Designing a nanobody against an HTH dtxR-type domain-containing protein

The target is an HTH dtxR-type domain-containing protein from Thermoplasmata: MKKKTVEEYIEVIFSLQHGKEYAHTTDIAKEMNIKPSSVTEMLQKLDNDGFIEYHSYKGAKLTKRGEKIANELEMKHHTIEEFLIMLGVNEKNAKEDACEIEHHVSNETIEHLVHFIESFRKKDRRGQGIKEK

The starting nanobody, numbered sequentially along its chain: QVQLVESGGGLVQAGGSLRLSCAASGITLRTADSGWYRQAPGKERELVAGIISRNGRTYYADSVKGRFTISRDNAKNTVYLQMNSLKPEDTAVYYCAAKDLIGGFTLYWGQGTQVTVSS

Here is the predicted structure of the unmutated complex.
């Protein structure tokens, strides 16, 4: 099972759980634009691997292990998206590119990007640096 | 230093409206999950509304759905709560909250603004 596919499910489940305990299978299928039966098969695998707790009629809930991955992906996504916006990439492309790139970068790379962004924001707040979008 | 400053609270009659604002500094709301919480005397702080940075999806407590609307202006670095059809049970201190998704997921809180709904 490919890392990117696992991460995409974790991201979708994490997003759908905001304000509710479970991500329903039909909502996951709609969000990912795939068949509910394919979602059910994947949710069973993710449950077996310890990323989620799956209940056939409630849906999926991230485990602590799944939440850790979700939080790492959130940091990667927003760090990359913000960096691309700082470079002058429009918001639509920055968002789409960040969604793809986040699955293919190390935590080390992201840590360095976070430090760069934070340093740049301090200079920009004091009226120095590159103009924001 | 991160600061969240709420404004727009006050006294309003039942059925009325208020618009709360939360101006953020030291944190960029585009890369933060943000929201509103409230706490009535003698009760625990509860979620009112939130907005997810990644996709802009909003979510609400059942007690406020259809009456309250959360929104965000990234250019002004401000999050809003439009409160319509206010009821006495909406009386509480309203807190802005933001989780910095780049800065280690730190959750920041404002000092709160009082909303009082009279019957």
């Amino acid at each position: 099972m490919k890392k990117k596919t696992v991460e995409e499910y974790i991201e979708v489940i994490f997003s759908l759980q905001h304000g509710k305990e479970y991500a329903h299978t039909t909502d996951i299928a709609k969000e990912m634009n795939i068949k509910p039966s394919s979602v059910t098969e994947m949710l069973q695998k993710l449950d077996n691997d310890g990323f989620i707790e799956y209940h056939s009629y409630k849906g999926a809930k991230l485990t602590k292990r799944g939440e850790k991955i979700a939080n790492e992906l959130e940091m990667k996504h927003h760090t990359i998206e913000e960096f691309l916006i700082m470079l002058g990439v429009n918001e639509k492309n920055a968002k789409e590119d960040a969604c793809e790139i986040e699955h293919h970068v190390s935590n080390e790379t992201i840590e360095h990007l976070v430090h760069f962004i934070e340093s740049f924001r301090k200079k920009d707040r004091r009226g120095q640096g590159i103009k924001e979008k | 230093q991160v600061q969240l400053v709420e404004s727009g609270g006050g006294l309003v009659q039942a059925g009325g409206s208020l618009r709360l604002s939360c101006a953020a500094s030291g944190i960029t709301l585009r890369t933060a999950d943000s929201g509103w919480y409230r706490q009535a005397p003698g009760k625990e702080r509860e979620l009112v509304a939130g907005i997810i940075s990644r996709n802009g999806r909003t979510y609400y407590a059942d007690s406020v759905k259809g009456r309250f609307t959360i929104s965000r202006d990234n250019a002004k670095n401000t999050v809003y709560l439009q409160m319509n059809s206010l009821k006495p049970e909406d009386t509480a201190v309203y807190y802005c909250a933001a989780k910095d998704l780049i800065g280690g997921f730190t959750l920041y809180w404002g000092q709160g603004t009082q909303v009082t709904v009279s019957s």

None of these binders has been made or tested, and all structures and binding effects are computed predictions.

1. The first mutant is R54E. In the binder's CDR2, R54 forms salt bridges with target E11, E74 and E102, and hydrogen bonds with target H77 and K95, the latter through its own backbone. R54E is predicted to make binding much weaker. The mutant has no reliable pose, probably because a negative charge now faces a cluster of glutamates. The starting design remains the best so far.

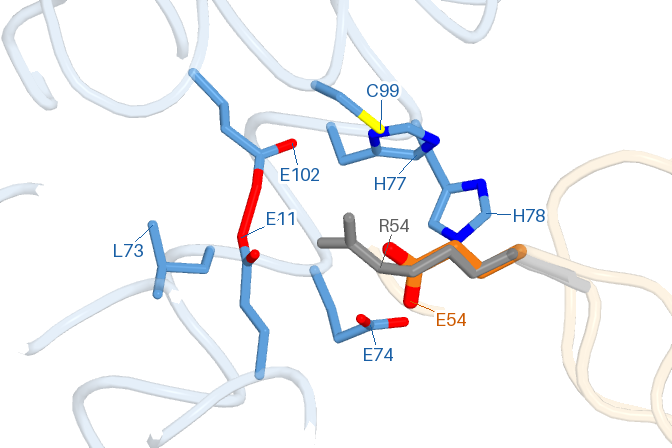
R54E laid onto the earlier design's pose near target E11, E74, H77 and E102, with the old side chain gray, the new one orange and target residues blue. Throughout, dashed lines are the polar contacts of just the one model drawn; the discussion ignores those that don't recur across predictions.

2. S53Q+G103N changes CDR2, where S53 grazes target H78, and CDR3, where G103 has no steady contact. Against the best design so far, this mutant loses heavily on predicted affinity. It cannot be placed confidently on the target. Both substitutions add bulk and may crowd the loops, but their effects cannot be separated, and neither is kept.

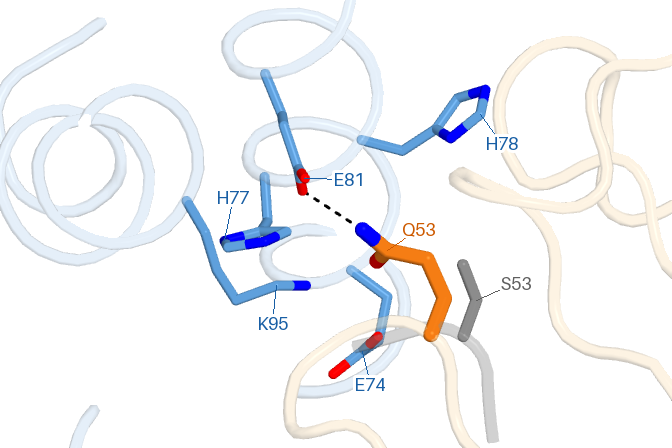
S53Q, with target E74, H77, H78, E81 and K95.

3. I52L alters a CDR2 residue that rests against target H18. Predicted binding under I52L is improved. Leucine keeps H18 and also reaches target S15, although binder T31 loses contact with target E82. Leucine branches farther from the backbone than isoleucine, which may fit this helix end better. I52L is carried forward.

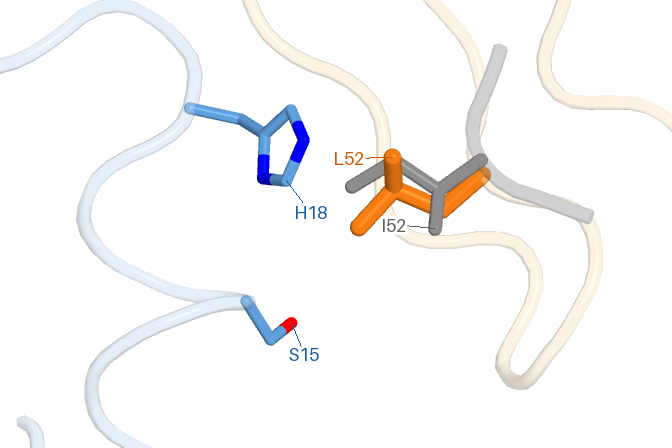
I52L, with target S15 and H18.

4. Y59H replaces a CDR2 tyrosine that lies against the target loop at H18 and G19. The substitution is predicted to make binding much weaker. No dependable pose emerges, so there are no new contacts to inspect. A smaller, more polar ring may cover this loop less well, and Y59 stays.

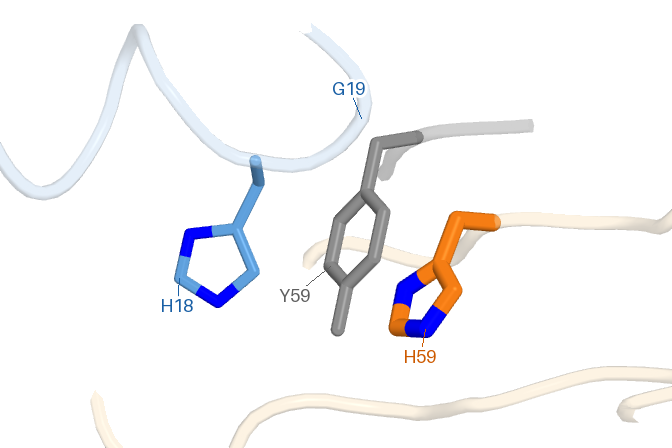
Y59H, with target H18 and G19.

5. L101W changes a CDR3 leucine that touches target H78. Against the best design so far, the mutant wins on predicted affinity by a wide margin. Tryptophan retains H78 and extends to target F14, N71 and E74. Its broad ring system probably covers a stretch of helical surface that leucine cannot span. L101W joins I52L in the best design so far.

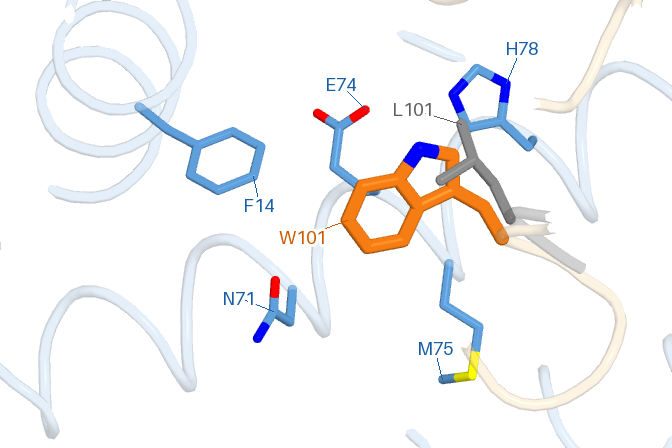
L101W, with target F14, N71, E74, M75 and H78.

6. Y59H+F105K combines changes to Y59, which meets target H18 and G19, and to F105 in CDR3, which meets target N71 and M75. Predicted binding is impaired. Histidine keeps H18 but loses G19, lysine only brushes N71, and binder R30 gains contact with target E91. Both substituted sites cover less of the target, so either could be responsible, and neither change is kept. Y59H does have a pose here, perhaps because W101 now steadies the complex.

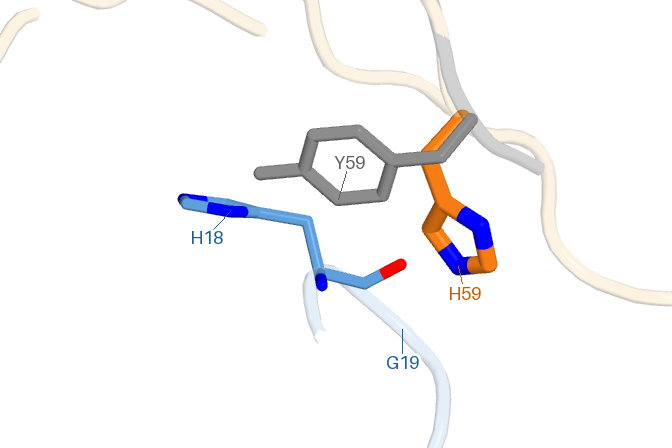
Y59H, with target H18 and G19.

7. L52E+R57Y changes CDR2 at L52, which touches target S15 and H18, and at R57, which touches target L16. The pair is predicted to make binding much weaker, and is discarded. Glutamate keeps its neighbors and hydrogen-bonds to them, while tyrosine only skims S15 and L16. Binder D100 gains a salt bridge to target R121 and binder R30 meets target E91, but binder I102 loses target V114. The new polar contacts may not repay the cost of partly burying a charge, though losing the arginine could matter as much.

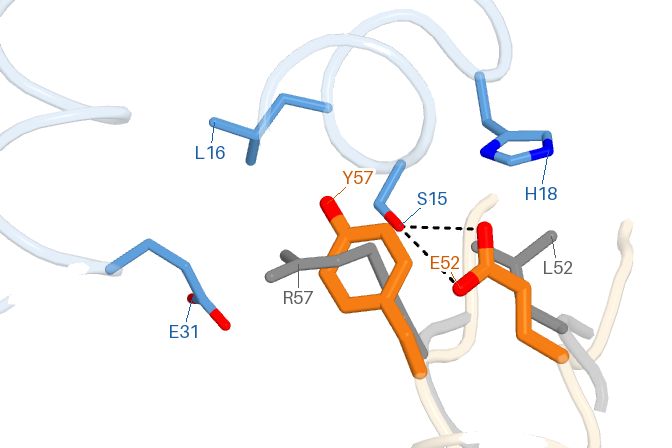
L52E+R57Y, with target S15, L16, H18 and E31.

8. I102L alters a CDR3 residue nestled against target H78, T79, E82 and V114. Against the best design so far, the mutant loses on predicted affinity, and I102 stays. Leucine holds H78 and T79 but gives up E82 and V114. The swap favored at binder position 52 is thus disfavored here, suggesting that side-chain shape matters even when size and hydrophobicity hardly change.

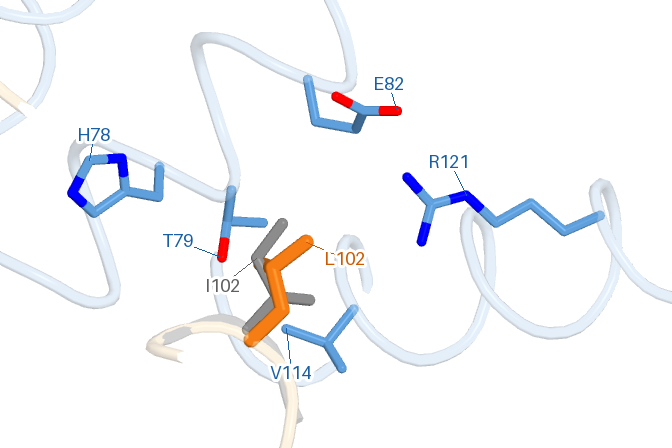
I102L, with target H78, T79, E82, V114 and R121.

9. T31D+S53P changes the binder around target H78, which T31 in CDR1 touches and S53 now hydrogen-bonds. Predicted binding is severely impaired, and the pair is dropped. The mutant has no trustworthy pose. Aspartate brings negative charge near target E82, while proline removes a hydroxyl and constrains the backbone; either might explain the result.

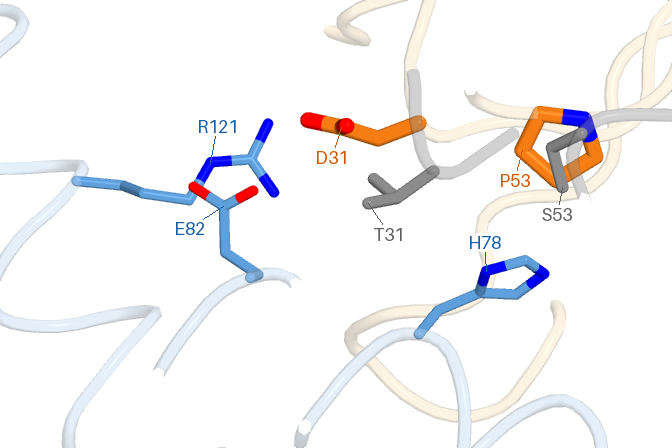
T31D+S53P, with target H78, E82 and R121.

10. In R57L+W101A, the original arginine touches target L16, and the tryptophan spans target F14, N71, E74 and H78. These substitutions are predicted to make binding much weaker. Leucine makes only glancing contact with target S15 and E31, alanine retains just H78, and binder R54 loses its hydrogen bond to target H77. Removing the large ring is a likely cause, although R57L may contribute. Neither is kept.

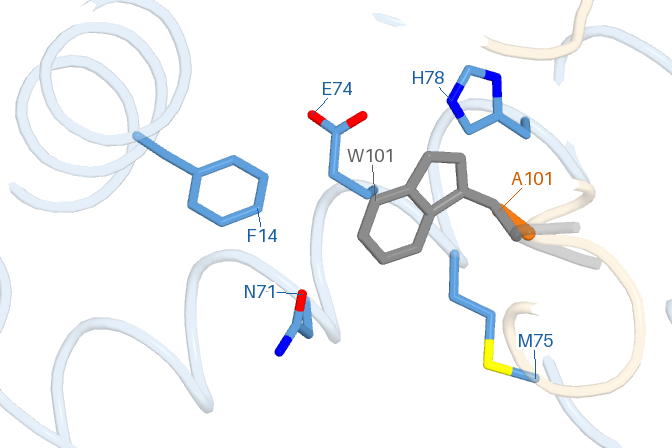
W101A, with target F14, N71, E74, M75 and H78.

11. R54L replaces the arginine that pairs with target E11, E74 and E102 and hydrogen-bonds to target H77, K95 and, in this design, the backbone of L73. Against the best design so far, the mutant loses heavily on predicted affinity and is rejected. Its position on the target is uncertain. Leucine carries no repelling charge, so the arginine's own attractions appear to matter.

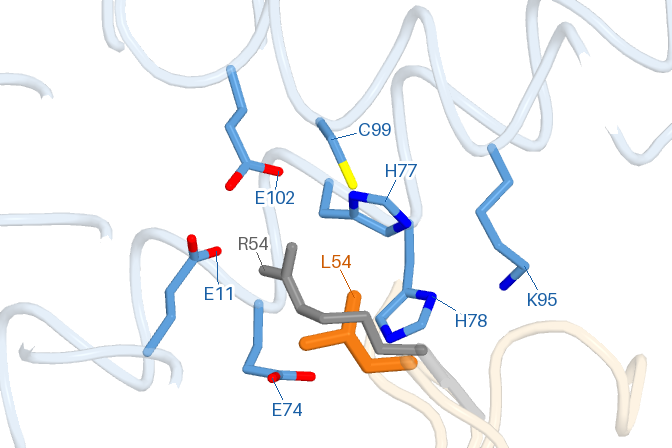
R54L, with target E11, E74, H77, K95 and E102.

12. R54K puts another basic residue in place of the arginine, amid the same target glutamates and hydrogen-bond partners. Predicted binding is severely impaired. Lysine preserves the salt bridges to target E11, E74 and E102 and still lies against H77, but the hydrogen bonds to L73, H77 and K95 disappear. Charge alone seems insufficient: the site probably needs the reach and multiple donors of arginine's flat guanidinium group. R54 stays.

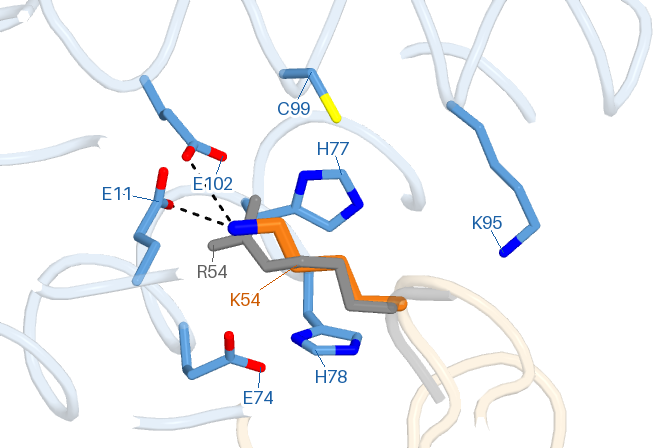
R54K, with target E11, E74, H77, K95 and E102.

13. W101H replaces the tryptophan lying across target F14, N71, E74 and H78. It is predicted to make binding much weaker. Histidine keeps E74 and H78 but no longer reaches F14 or N71. A small aromatic ring apparently cannot stand in for a large one, and W101 stays.

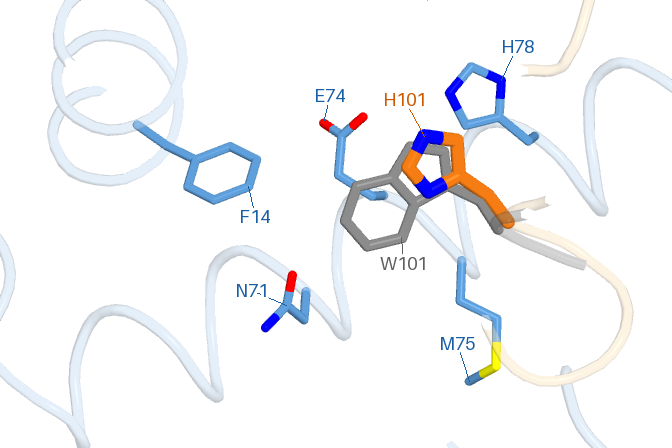
W101H, with target F14, N71, E74, M75 and H78.

14. T31S+F105I changes T31, which touches target H78, and F105, which touches target N71 and M75. Against the best design so far, the mutant wins on predicted affinity. Serine keeps H78, while isoleucine keeps N71 and loses M75. These contacts do not explain the gain, and neither substitution can be credited alone. Both are carried forward alongside I52L and L101W.

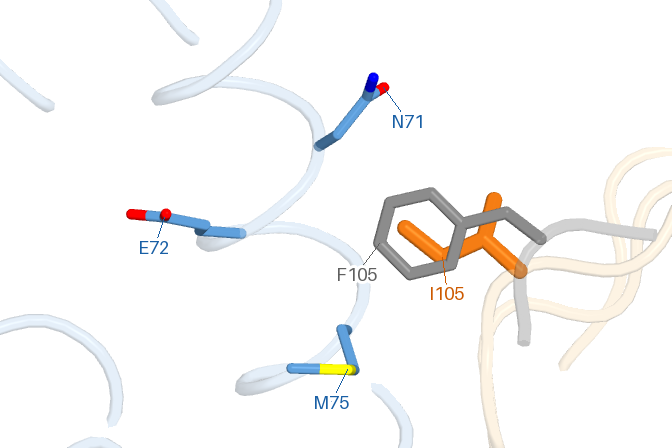
F105I, with target N71, E72 and M75.

15. I27G+R54P changes I27, a CDR1 residue with no lasting target contact, and R54, the partner of target E11, E74, H77, K95 and E102. Predicted binding is severely impaired, and both are discarded. No convincing pose is found. Proline can supply neither the arginine's charge nor its side-chain hydrogen bonds, which is probably explanation enough given the earlier R54 mutants. The effect of I27G remains unknown.

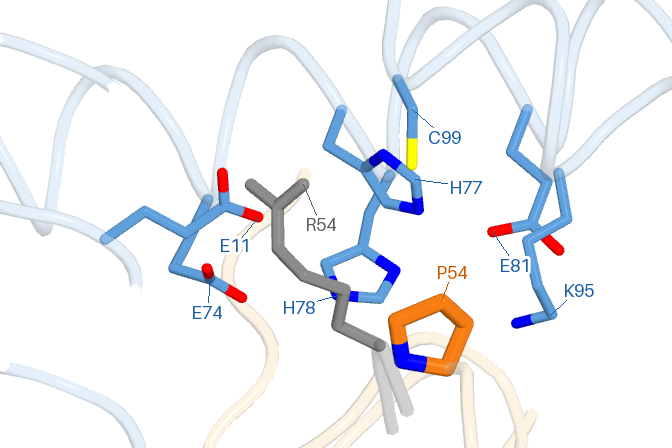
R54P laid onto the earlier design's pose, with target E11, E74, H77 and K95.

16. W101L+G103Y alters CDR3, where W101 covers target F14, N71, E74 and H78, and G103 just brushes target V114 and E118. The pair is predicted to make binding much weaker and is not kept. Leucine retains only H78, while tyrosine settles against V114 and E118. Binder S31 gains target E82. Binder R57 loses its packing against target S15 and L16 and trades a hydrogen bond to the S15 backbone for one to its side chain. Whatever tyrosine adds does not seem to offset the missing tryptophan.

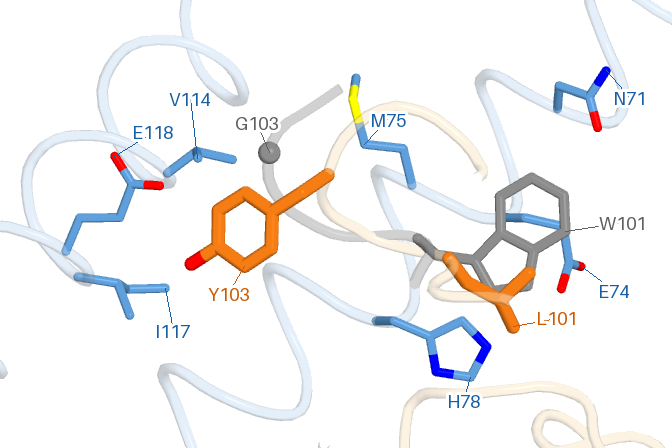
W101L+G103Y, with target N71, E74, H78, V114 and E118.

17. W101L alone restores the starting residue where tryptophan meets target F14, N71, E74 and H78. Against the best design so far, the mutant loses heavily on predicted affinity. Leucine again touches only H78; binder S31 also loses that histidine, and binder I102 loses target T79. The tryptophan may therefore help seat its neighbors, and it stays. W101L could by itself account for the previous result, leaving the value of G103Y unsettled.

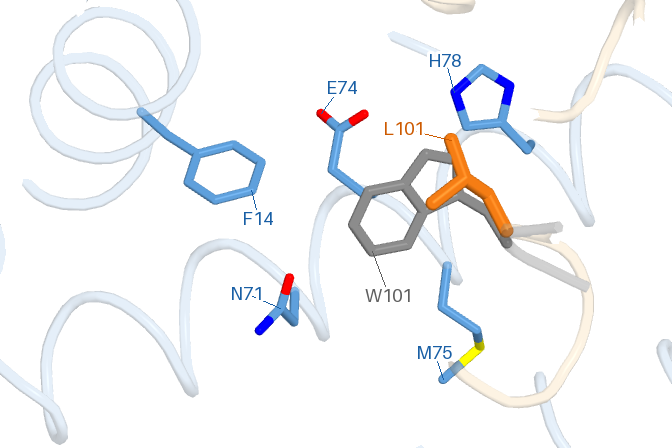
W101L, with target F14, N71, E74, M75 and H78.

18. G104N changes a CDR3 glycine that makes no steady contact with the target. Predicted binding is essentially preserved. Asparagine finds no regular partner either, which probably explains why it matters so little. With no clear gain, G104 is retained.

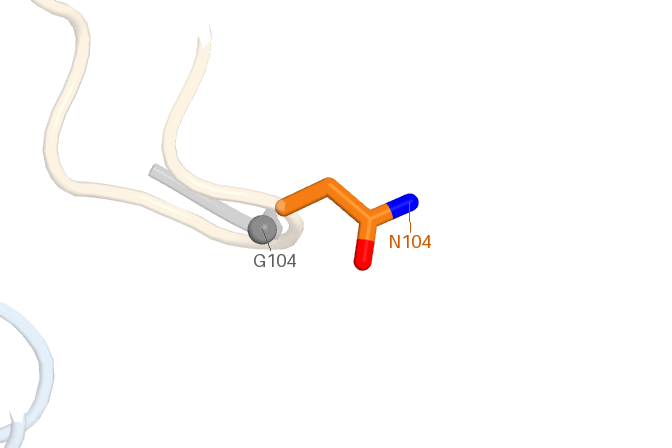
G104N, with no target residue close enough to be drawn.

The best design overall carries T31S+I52L+L101W+F105I and is predicted to bind much more strongly than the starting nanobody, with a confidently modelled interface.

Its sequence is: QVQLVESGGGLVQAGGSLRLSCAASGITLRSADSGWYRQAPGKERELVAGILSRNGRTYYADSVKGRFTISRDNAKNTVYLQMNSLKPEDTAVYYCAAKDWIGGITLYWGQGTQVTVSS

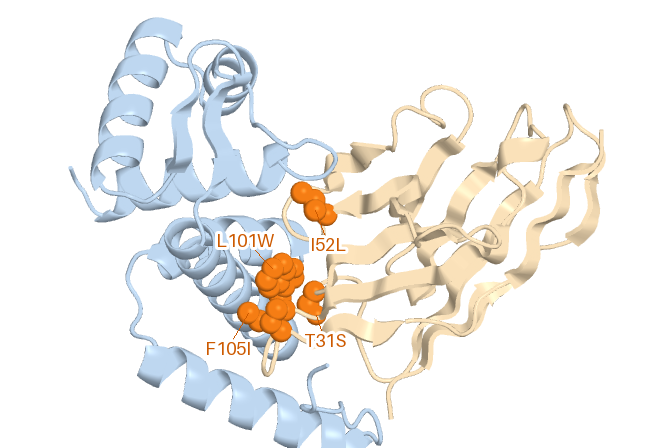
The whole final complex, with the target pale blue, the binder pale orange and the side chains that differ from the start as orange spheres.

For this target, the predictions favor an arginine at binder position 54, set among target E11, E74 and E102 and hydrogen-bonded to H77. They also favor tryptophan at binder position 101, spanning target F14, N71, E74 and H78. Around these anchors, shape counts: isoleucine is preferred at binder position 102, against target H78, T79, E82 and V114, and leucine at position 52, against target S15 and H18. Tyrosine at binder position 59 suits the target loop at H18 and G19 better than histidine does.

Binder S31 and I105 are favored as a pair. Binder S53, which hydrogen-bonds to target H78, and R57, beside target S15 and L16, are reasonable to keep, though neither was changed alone. Binder R30 forms modelled salt bridges with target E82 and E91 but was never varied, while position 104 tolerates asparagine.

The predictions argue against replacing binder R54, even with lysine, against shrinking W101, and against assuming that leucine and isoleucine are interchangeable. Added negative charge on the binder also calls for caution, since every mutant that introduced it has much weaker predicted binding, although only R54E isolates such a change.